# Shaping a minibinder for a sugar O-acyltransferase

The target is a sugar O-acyltransferase from Pseudomonadota, in the NeuD family of sialic acid O-acetyltransferases.

Target sequence: MRIRSIFLVGAGGHGKVVLDALIRSDVAIDKICILDSNTALLGKELCGLKINIPIIQNGLEQGEFHIAIGNGKIRQNLYLQLLGIGSMPLSVIHPDAVVSRFSTIGLGSFIAARAIIAPAAEIGEGSIINHGAVVDHDCTVGSFSHVAPNVTLGGAVKVGARVLIGAGANILPNIKIGDDAVIGAGAVVLNDIAAGETYVGVPATSISRSNCD

Starting minibinder, 69 residues long: MERTYQVRVFDHNDEELANFEYTIDDPEEIVRNLARYARVPDIGRIVVRELDADGEPDPSTEIVRRRDR

Co-folded model of the target and the binder:
Amino acid sequence: MRIRSIFLVGAGGHGKVVLDALIRSDVAIDKICILDSNTALLGKELCGLKINIPIIQNGLEQGEFHIAIGNGKIRQNLYLQLLGIGSMPLSVIHPDAVVSRFSTIGLGSFIAARAIIAPAAEIGEGSIINHGAVVDHDCTVGSFSHVAPNVTLGGAVKVGARVLIGAGANILPNIKIGDDAVIGAGAVVLNDIAAGETYVGVPATSISRSNCD
Amino acid sequence: MERTYQVRVFDHNDEELANFEYTIDDPEEIVRNLARYARVPDIGRIVVRELDADGEPDPSTEIVRRRDR
């Protein structure tokens, strides 16, 4: 198990965050292989580790992967691609995260330092619960969603798949947020949000103009 | 002999979850791996088509695998 390589996909800013969490979790550096598709990164390093290109490499089917890419649709596509070749998703939970023993965390998710996952919360696969975010009791966060730093989800909030909740947003208890929705940073969400909608502000309102008077 | 395939993955509402290309000897291996691991997202259907010489998916080579909930 510990002799298997860990393939960290994504050499951008979030890649640094996940790499740091892996090292703080006592993962040996020589087990970590950084992958990216951007050829402009050839010959460059992520925090002192070589960036390897392309993403699809020999040995993936014998190792574990974590997708450190912020965009939920891109992360979902790569997750399924790597599953398809037989690689295993790896969850990364920072040692300074506070995760209830009564919660569930889907494979391939990232839980950052100082994030709180409360009892009966359910985190879907490949999701990001970022620095200092609070997922309160009985919340669900759908797969490949990103709960950005310092977001607070009130109790029993239901977040769909591929949702982006911008940094510092506050979601009141019992709110439902549909798939592919985007919540602006600092927003205060007082009502359910339909799939694909973008809400911003305090109180949060839709910036879709289709229903604007 | 390895061939390149387009793989499309859909949920139970026929929403596309993934679309990628992969080069492999046996395309059924892609299907088996996805079916075995995939609780997330909730995969309903996997469609695999071989790419022709022009890089276009060939419908006559289609493999469709449905996952029951």
């Amino acid at each position: 198990m510990r002799i298997r390589s860990i393939f960290l996909v994504g050499a951008g800013g979030h890649g640094k965050v996940v790499l740091d969490a892996l090292i703080r979790s006592d993962v040996a550096i020589d087990k970590i292989c950084i992958l990216d598709s951007n050829t402009a990164l050839l010959g460059k390093e992520l925090c002192g580790l070589k960036i390897n290109i392309p993403i699809i490499q020999n040995g993936l089917e014998q190792g574990e992967f974590h997708i450190a890419i912020g965009n939920g649709k891109i992360r979902q596509n790569l997750y399924l691609q790597l599953l398809g070749i037989g690689s295993m998703p790896l969850s990364v939970i920072h040692p300074d995260a506070v995760v209830s023993r009564f919660s569930t965390i889907g494979l391939g998710s990232f839980i950052a330092a100082r994030a709180i996952i409360a009892p009966a919360a359910e985190i879907g696969e490949g999701s990001i619960i970022n620095h200092g975010a609070v997922v309160d009791h009985d919340c669900t966060v759908g797969s490949f969603s990103h709960v950005a730093p310092n977001v607070t989800l009130g109790g029993a909030v239901k977040v769909g798949a591929r949702v982006l909740i911008g940094a510092g947003a506050n979601i009141l208890p019992n709110i439902k947020i549909g798939d592919d929705a985007v919540i602006g940073a600092g927003a205060v969400v007082l009502n359910d949000i339909a799939a694909g909608e973008t809400y911003v502000g305090v109180p949060a309102t839709s910036i879709s103009r289709s229903n604007c008077d | 002999m390895e061939r390149t395939y387009q793989v499309r993955v859909f949920d139970h509402n026929d929403e596309e979850l993934a679309n990628f290309e992969y080069t492999i000897d046996d395309p059924e291996e892609i299907v088996r791996n996805l079916a075995r691991y995939a609780r997330v997202p909730d995969i309903g259907r996997i469609v695999v088509r071989e790419l022709d010489a022009d890089g276009e998916p060939d419908p006559s080579t289609e493999i469709v695998r449905r996952r029951d909930r």

The site centres on the target's helix from Gln76 to Ile85 and the loop after it. The binder meets it with its second strand, its first helix and the following loop. All structures and mutation effects here are inferred by computation, not measured. Residues belong to the binder unless assigned to the target, and each step mutates the parent, meaning the best design so far.

## Step 1

What is the impact of Leu17 to Tyr with Glu21 to Ser?

Predicted binding strength decreases. In the parent, Leu17 rests against target Gln76 and hydrogen-bonds to it through the backbone, while Glu21 grazes target Gln81. The variant cannot be placed reliably, so the cause is unclear. Both strand mutations are dropped.

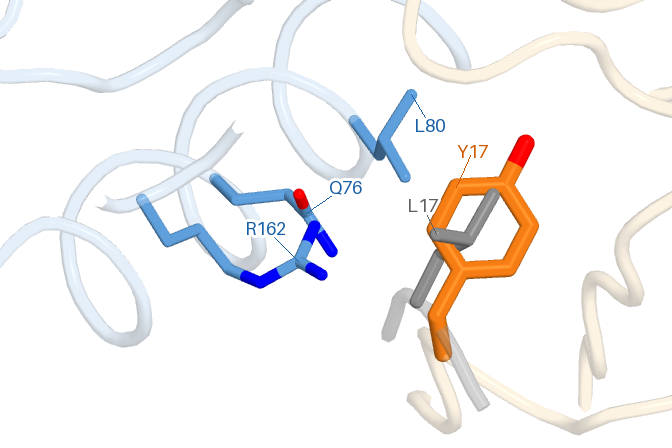
Leu17 to Tyr, old side chain gray and new orange, with target Gln76, Leu80 and Arg162 in blue. In every panel, a dashed line is a polar contact in that particular model; a bond that most other predictions lack is treated as absent in the text.

## Step 2

Do Asn19 to Gln, Tyr37 to Asn and Val40 to Pro make a stronger predicted binder?

No, it is modelled as weaker, and the parent stays. Before the change, Asn19's backbone bonds to target Asn77, Tyr37 lies against target Leu83 and Met88, and Val40 meets target Phe144. Losing hydrophobic surface from the loop may matter, but the variant's placement is too uncertain to tell.

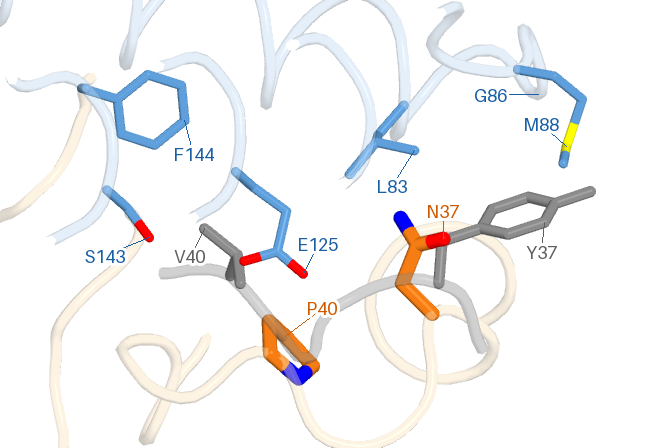
Tyr37 to Asn and Val40 to Pro, overlaid on the parent's pose, near target Leu83, Met88 and Phe144.

## Step 3

Could you help me understand how Ala18 to Trp affects recognition of the target?

Recognition is predicted to suffer, so alanine stays. This small strand residue nestles against target Asn77 and Leu80. With tryptophan no dependable arrangement emerges, perhaps because its bulky rings lack room.

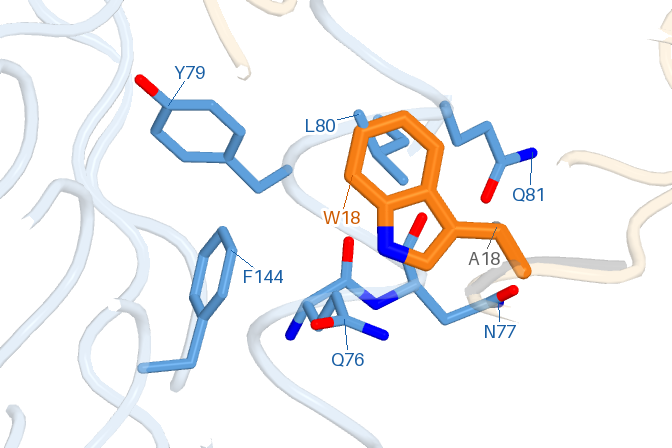
Ala18 to Trp, overlaid on the parent's pose, near target Asn77 and Leu80.

## Step 4

Before I order Tyr22 to His, does it hurt binding?

No, it is predicted to help, and His22 is carried forward. Tyrosine reaches from the strand to target Ile56 and Ile85, whereas histidine keeps only the latter. A smaller ring may fit more easily, though the contacts alone do not explain the gain.

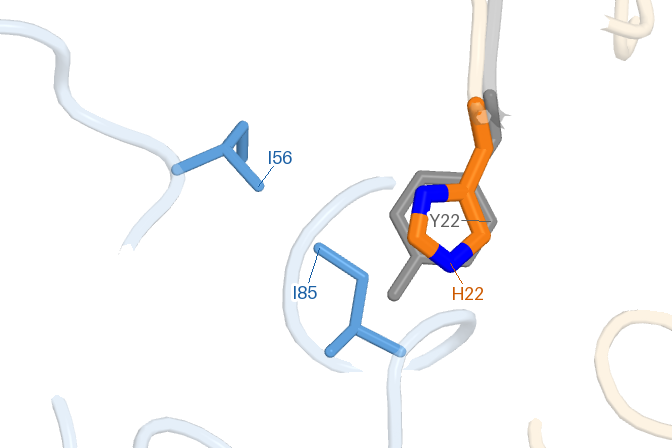
Tyr22 to His beside target Ile56 and Ile85.

## Step 5

May I ask whether Phe20 to Leu, Tyr37 to Val and Arg39 to Lys reduce the binder's hold?

Yes, the predicted hold is greatly reduced, and the parent stands. Leu20 still meets target Leu80 and Gln81, but Val37 keeps target Leu83 without reaching target Met88. Lys39 loses a faint touch on target Glu125, while His22 gains target Gly84. Removing aromatic rings probably thins the packing, although no single mutation can be blamed.

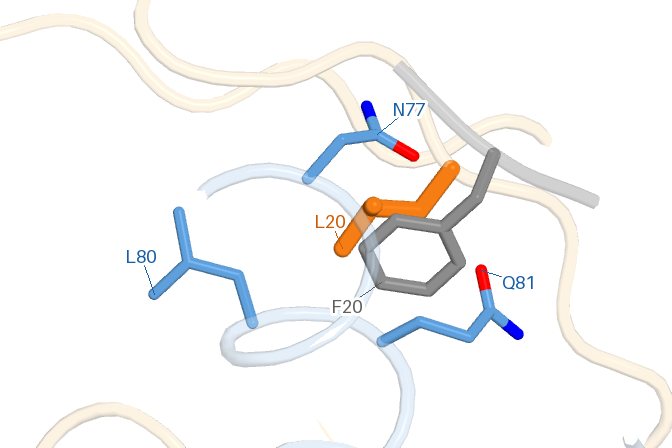
Phe20 to Leu beside target Asn77, Leu80 and Gln81.

## Step 6

Would Asn19 to Lys with Arg39 to Asn give a stronger or weaker candidate?

Stronger, the prediction suggests, and both join the parent. Position 19 keeps its backbone bond to target Asn77, and position 39 gives up its brush with target Glu125. These contacts offer no clear reason for the improvement.

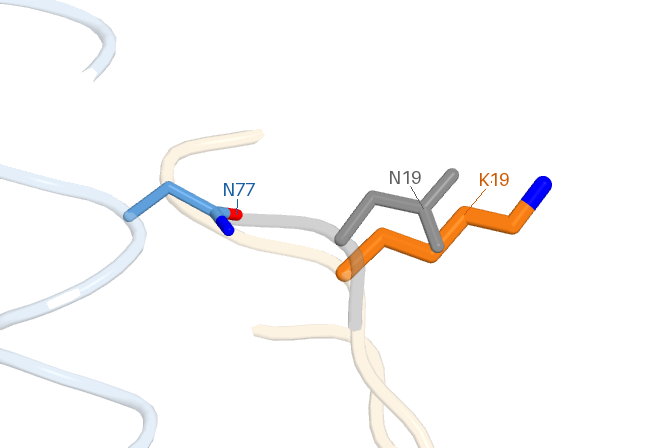
Asn19 to Lys beside target Asn77.

## Step 7

What does Ile30 to Ser do to binding?

Computed binding strength decreases, so Ile30 remains. This helix residue only skims target Gly84, whereas serine sits against it and hydrogen-bonds to its backbone. The new bond may not repay the loss of isoleucine's hydrophobic bulk, which could support the binder's fold.

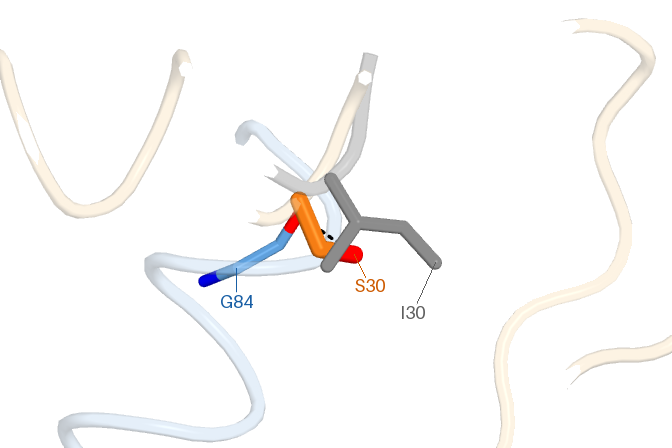
Ile30 to Ser beside target Gly84.

## Step 8

Is the variant with Phe20 to His and Tyr37 to Phe expected to bind more strongly?

No, it is predicted to be far weaker and is set aside. His20 still meets target Leu80 and Gln81. Phe37 keeps the target contacts tyrosine now has, Leu83, Pro89 and Leu107, and adds target Met88. A polar histidine against a leucine may be the problem, but the pair does not isolate it.

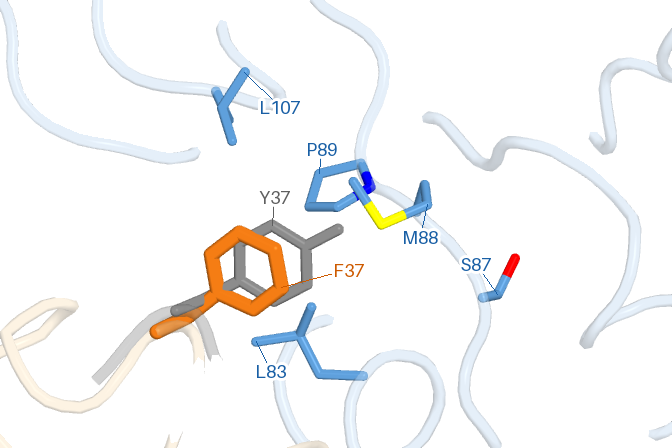
Tyr37 to Phe among target Leu83, Met88, Pro89 and Leu107.

## Step 9

I wonder, how does Phe20 to Ile affect recognition?

Modelled recognition suffers badly, and Phe20 stays. Isoleucine retains target Gln81 but loses target Leu80. Lys19's backbone bond to target Asn77 also goes, as does Leu34's contact with target Leu83. This lone mutation suggests that being hydrophobic is not enough: a flat, nonpolar ring may be what seats the strand.

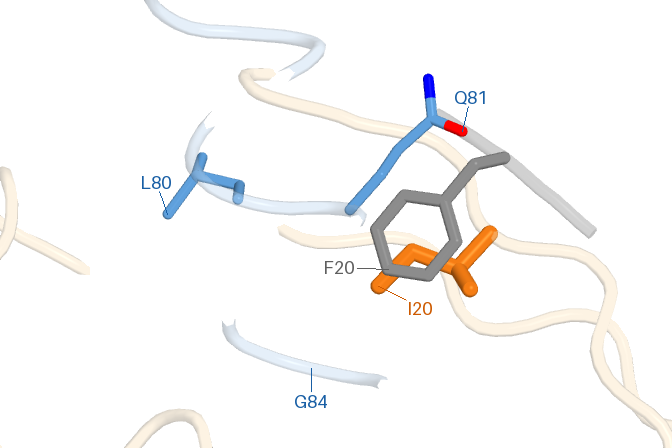
Phe20 to Ile beside target Leu80, Gln81 and Gly84.

## Step 10

Before Asp14 to Gly and Ala35 to Leu go on the order sheet, do they hurt binding?

No, they help in the prediction, and both are kept. Neither loop position 14 nor helix position 35 steadily touches the target, before or after. However, Arg36 gains a hydrogen bond to the backbone of target Ser87, so the benefit may be indirect.

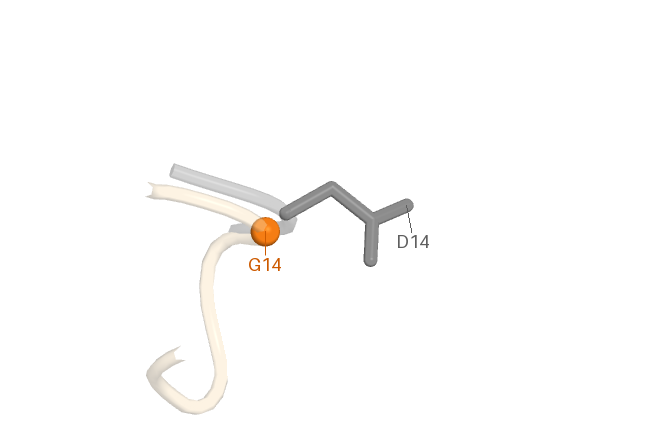
Asp14 to Gly, with no target residue close enough to draw.

## Step 11

If you don't mind my asking, do His22 to Ser and Arg36 to Glu loosen the hold?

Yes, the computed hold is reduced, and neither is kept. Ser22 retains target Ile85 and adds a bond to the backbone of target Gly84. Glu36 loses arginine's bonds to the backbone of target Gly86 and Ser87, plausibly because a carboxylate cannot donate hydrogen bonds. The strand's contacts also shift, with Leu17 leaving target Gln76 for target Asn77 and Leu80.

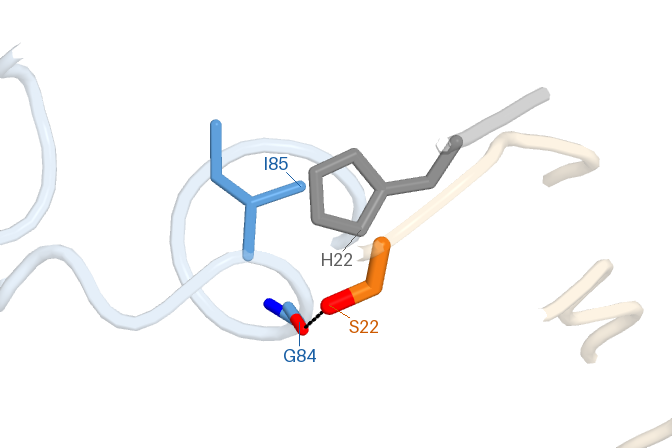
His22 to Ser beside target Gly84 and Ile85.

## Step 12

Would Leu34 to Asn with Arg36 to Asn be a stronger or weaker candidate?

Much weaker, by prediction, so the parent is unchanged. Position 34 trades packing against target Leu80 and Gly84 for a bond to that leucine's backbone. Asn36 loses arginine's bonds to the target loop, and Tyr37 leaves target Pro89 and Leu107. Short polar side chains seem to lack the oily surface and reach these helix positions supply.

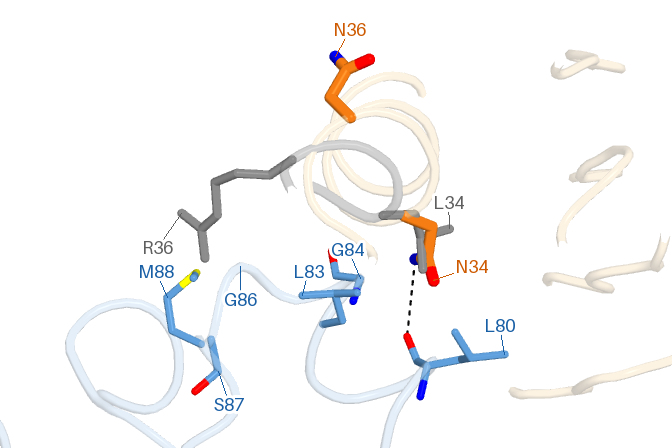
Leu34 to Asn and Arg36 to Asn near target Leu80, Gly84, Gly86 and Ser87.

## Step 13

What impact do Lys19 to Val and Glu21 to Pro have?

Predicted binding strength is essentially unaffected, and the parent stays. Val19 preserves the backbone bond to target Asn77, and Pro21 grazes target Gln81 as glutamate does. Neither side chain appears to contribute much to the interface.

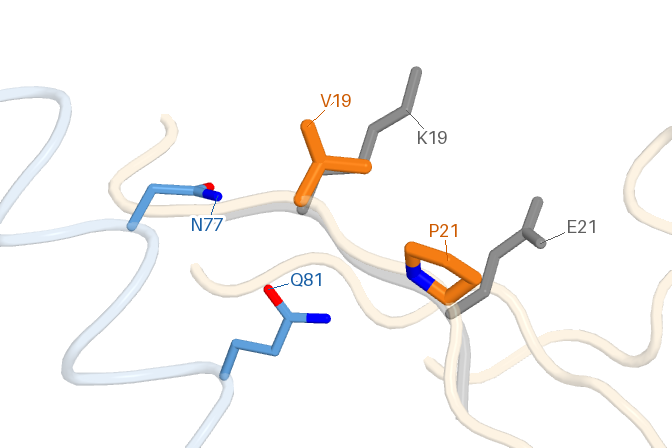
Lys19 to Val and Glu21 to Pro beside target Asn77 and Gln81.

## Step 14

Is the Lys19 to Ser variant modelled as a stronger binder?

No, it is expected to bind about as well, so Lys19 remains. Pro41 loses contact with target Leu80, but position 19 still bonds to target Asn77. That bond uses the binder's main chain, which probably explains the tolerance.

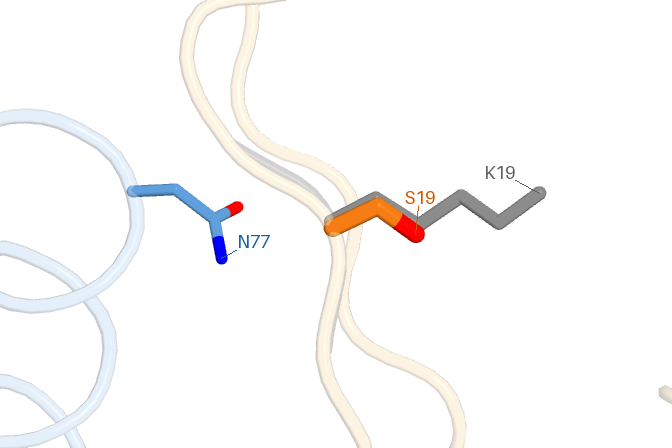
Lys19 to Ser beside target Asn77.

## Step 15

Could you explain what Leu34 to Ala does to recognition?

Predicted recognition suffers severely, and leucine is retained. Leucine presses against target Leu80 and Gly84, while alanine scarcely reaches target Leu83 and Gly84. Like the earlier asparagine variant, this points to a need for hydrophobic bulk between the two helices.

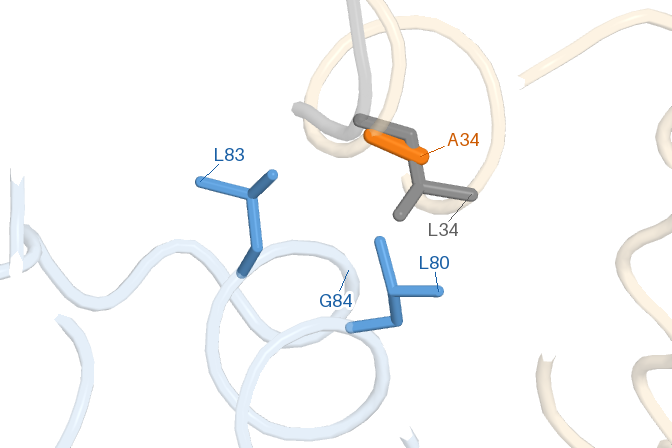
Leu34 to Ala beside target Leu80, Leu83 and Gly84.

## Step 16

Before I order Glu29 to Arg, Tyr37 to Phe and Ala38 to Pro, do they hurt binding?

No, they are computed to help, and all three enter the parent. Glu29 merely brushes target Gly84, but positively charged Arg29 forms a salt bridge with target Glu61. Phe37 keeps target Leu83 and Leu107 and exchanges target Pro89 for Met88. Position 38 still makes no steady contact, while Arg36 gains a bond to target Leu83's backbone and packing against target Gly86.

The credit cannot be divided, but Phe37's presence here suggests that His20 is the liability in step 8.

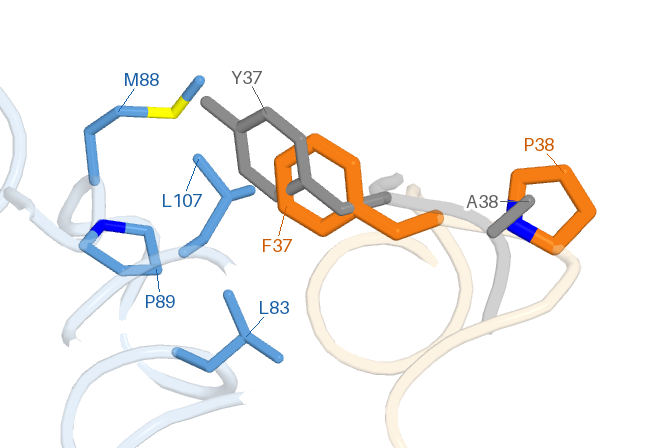
Tyr37 to Phe and Ala38 to Pro near target Leu83, Met88, Pro89 and Leu107.

## Step 17

May I ask if Lys19 to Trp and Pro41 to Gly reduce the hold?

No, the modelled hold is about the same, and the parent stays. Trp19 keeps the backbone bond to target Asn77. In the loop, position 41 swaps packing against target Tyr79 and Leu80 for a backbone bond to target Glu125, while Arg36 comes away from target Gly86. The gains and losses may cancel.

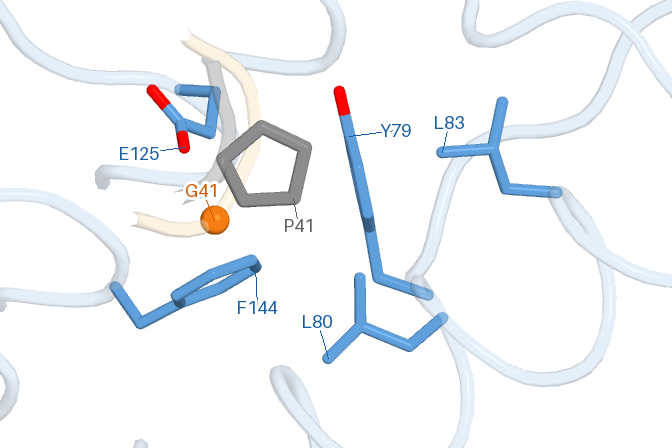
Pro41 to Gly near target Tyr79, Leu80 and Glu125.

## Step 18

Would Asn33 to Val with Phe37 to Asn make a stronger or weaker candidate?

Weaker, the prediction suggests, so both are discarded. Asn33 lies against target Gly84 and Gly86 and bonds to the former's backbone; valine's side chain cannot make that bond and only skims the surface. Asn37 keeps target Leu83 but loses target Met88 and Leu107. Among other shifts, Phe20 leaves target Leu80 and Arg36 loses its bond to target Leu83. Either mutation could be responsible.

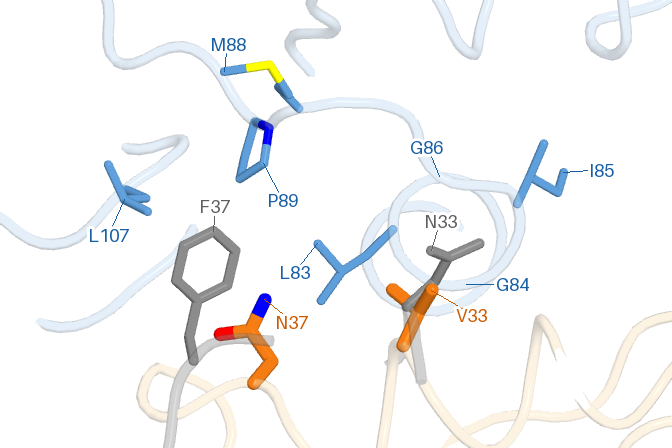
Asn33 to Val and Phe37 to Asn near target Leu83, Gly84, Gly86, Met88 and Leu107.

## What the predictions favor

The best design is the variant from step 16, predicted to bind far better than the start. It carries Asp14 to Gly, Asn19 to Lys, Tyr22 to His, Glu29 to Arg, Ala35 to Leu, Tyr37 to Phe, Ala38 to Pro and Arg39 to Asn.

Final sequence: MERTYQVRVFDHNGEELAKFEHTIDDPERIVRNLLRFPNVPDIGRIVVRELDADGEPDPSTEIVRRRDR

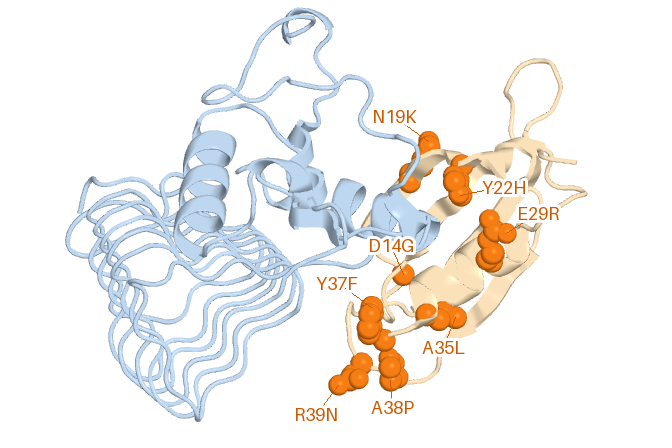
The final complex, target pale blue and binder pale orange, with side chains that differ from the start as orange spheres.

The predictions favor a hydrophobic centre around target Leu80: a small Ala18, an aromatic Phe20 and a bulky Leu34, each supported by a single mutation. Single mutations also favor histidine over tyrosine at 22 and isoleucine over serine at 30.

Combined mutations give less direct support for an aromatic ring at 37 against target Leu83, Met88 and Leu107, hydrogen-bond donors Asn33 and Arg36 facing the target's backbone, and Arg29 opposite target Glu61. Positions 17 and 19 attach the strand through backbone bonds, and 19 accepts varied side chains.

The predictions argue against crowding position 18, shrinking the side chains at 20 or 34, giving up the ring at 37, or trading hydrophobic bulk for an extra hydrogen bond.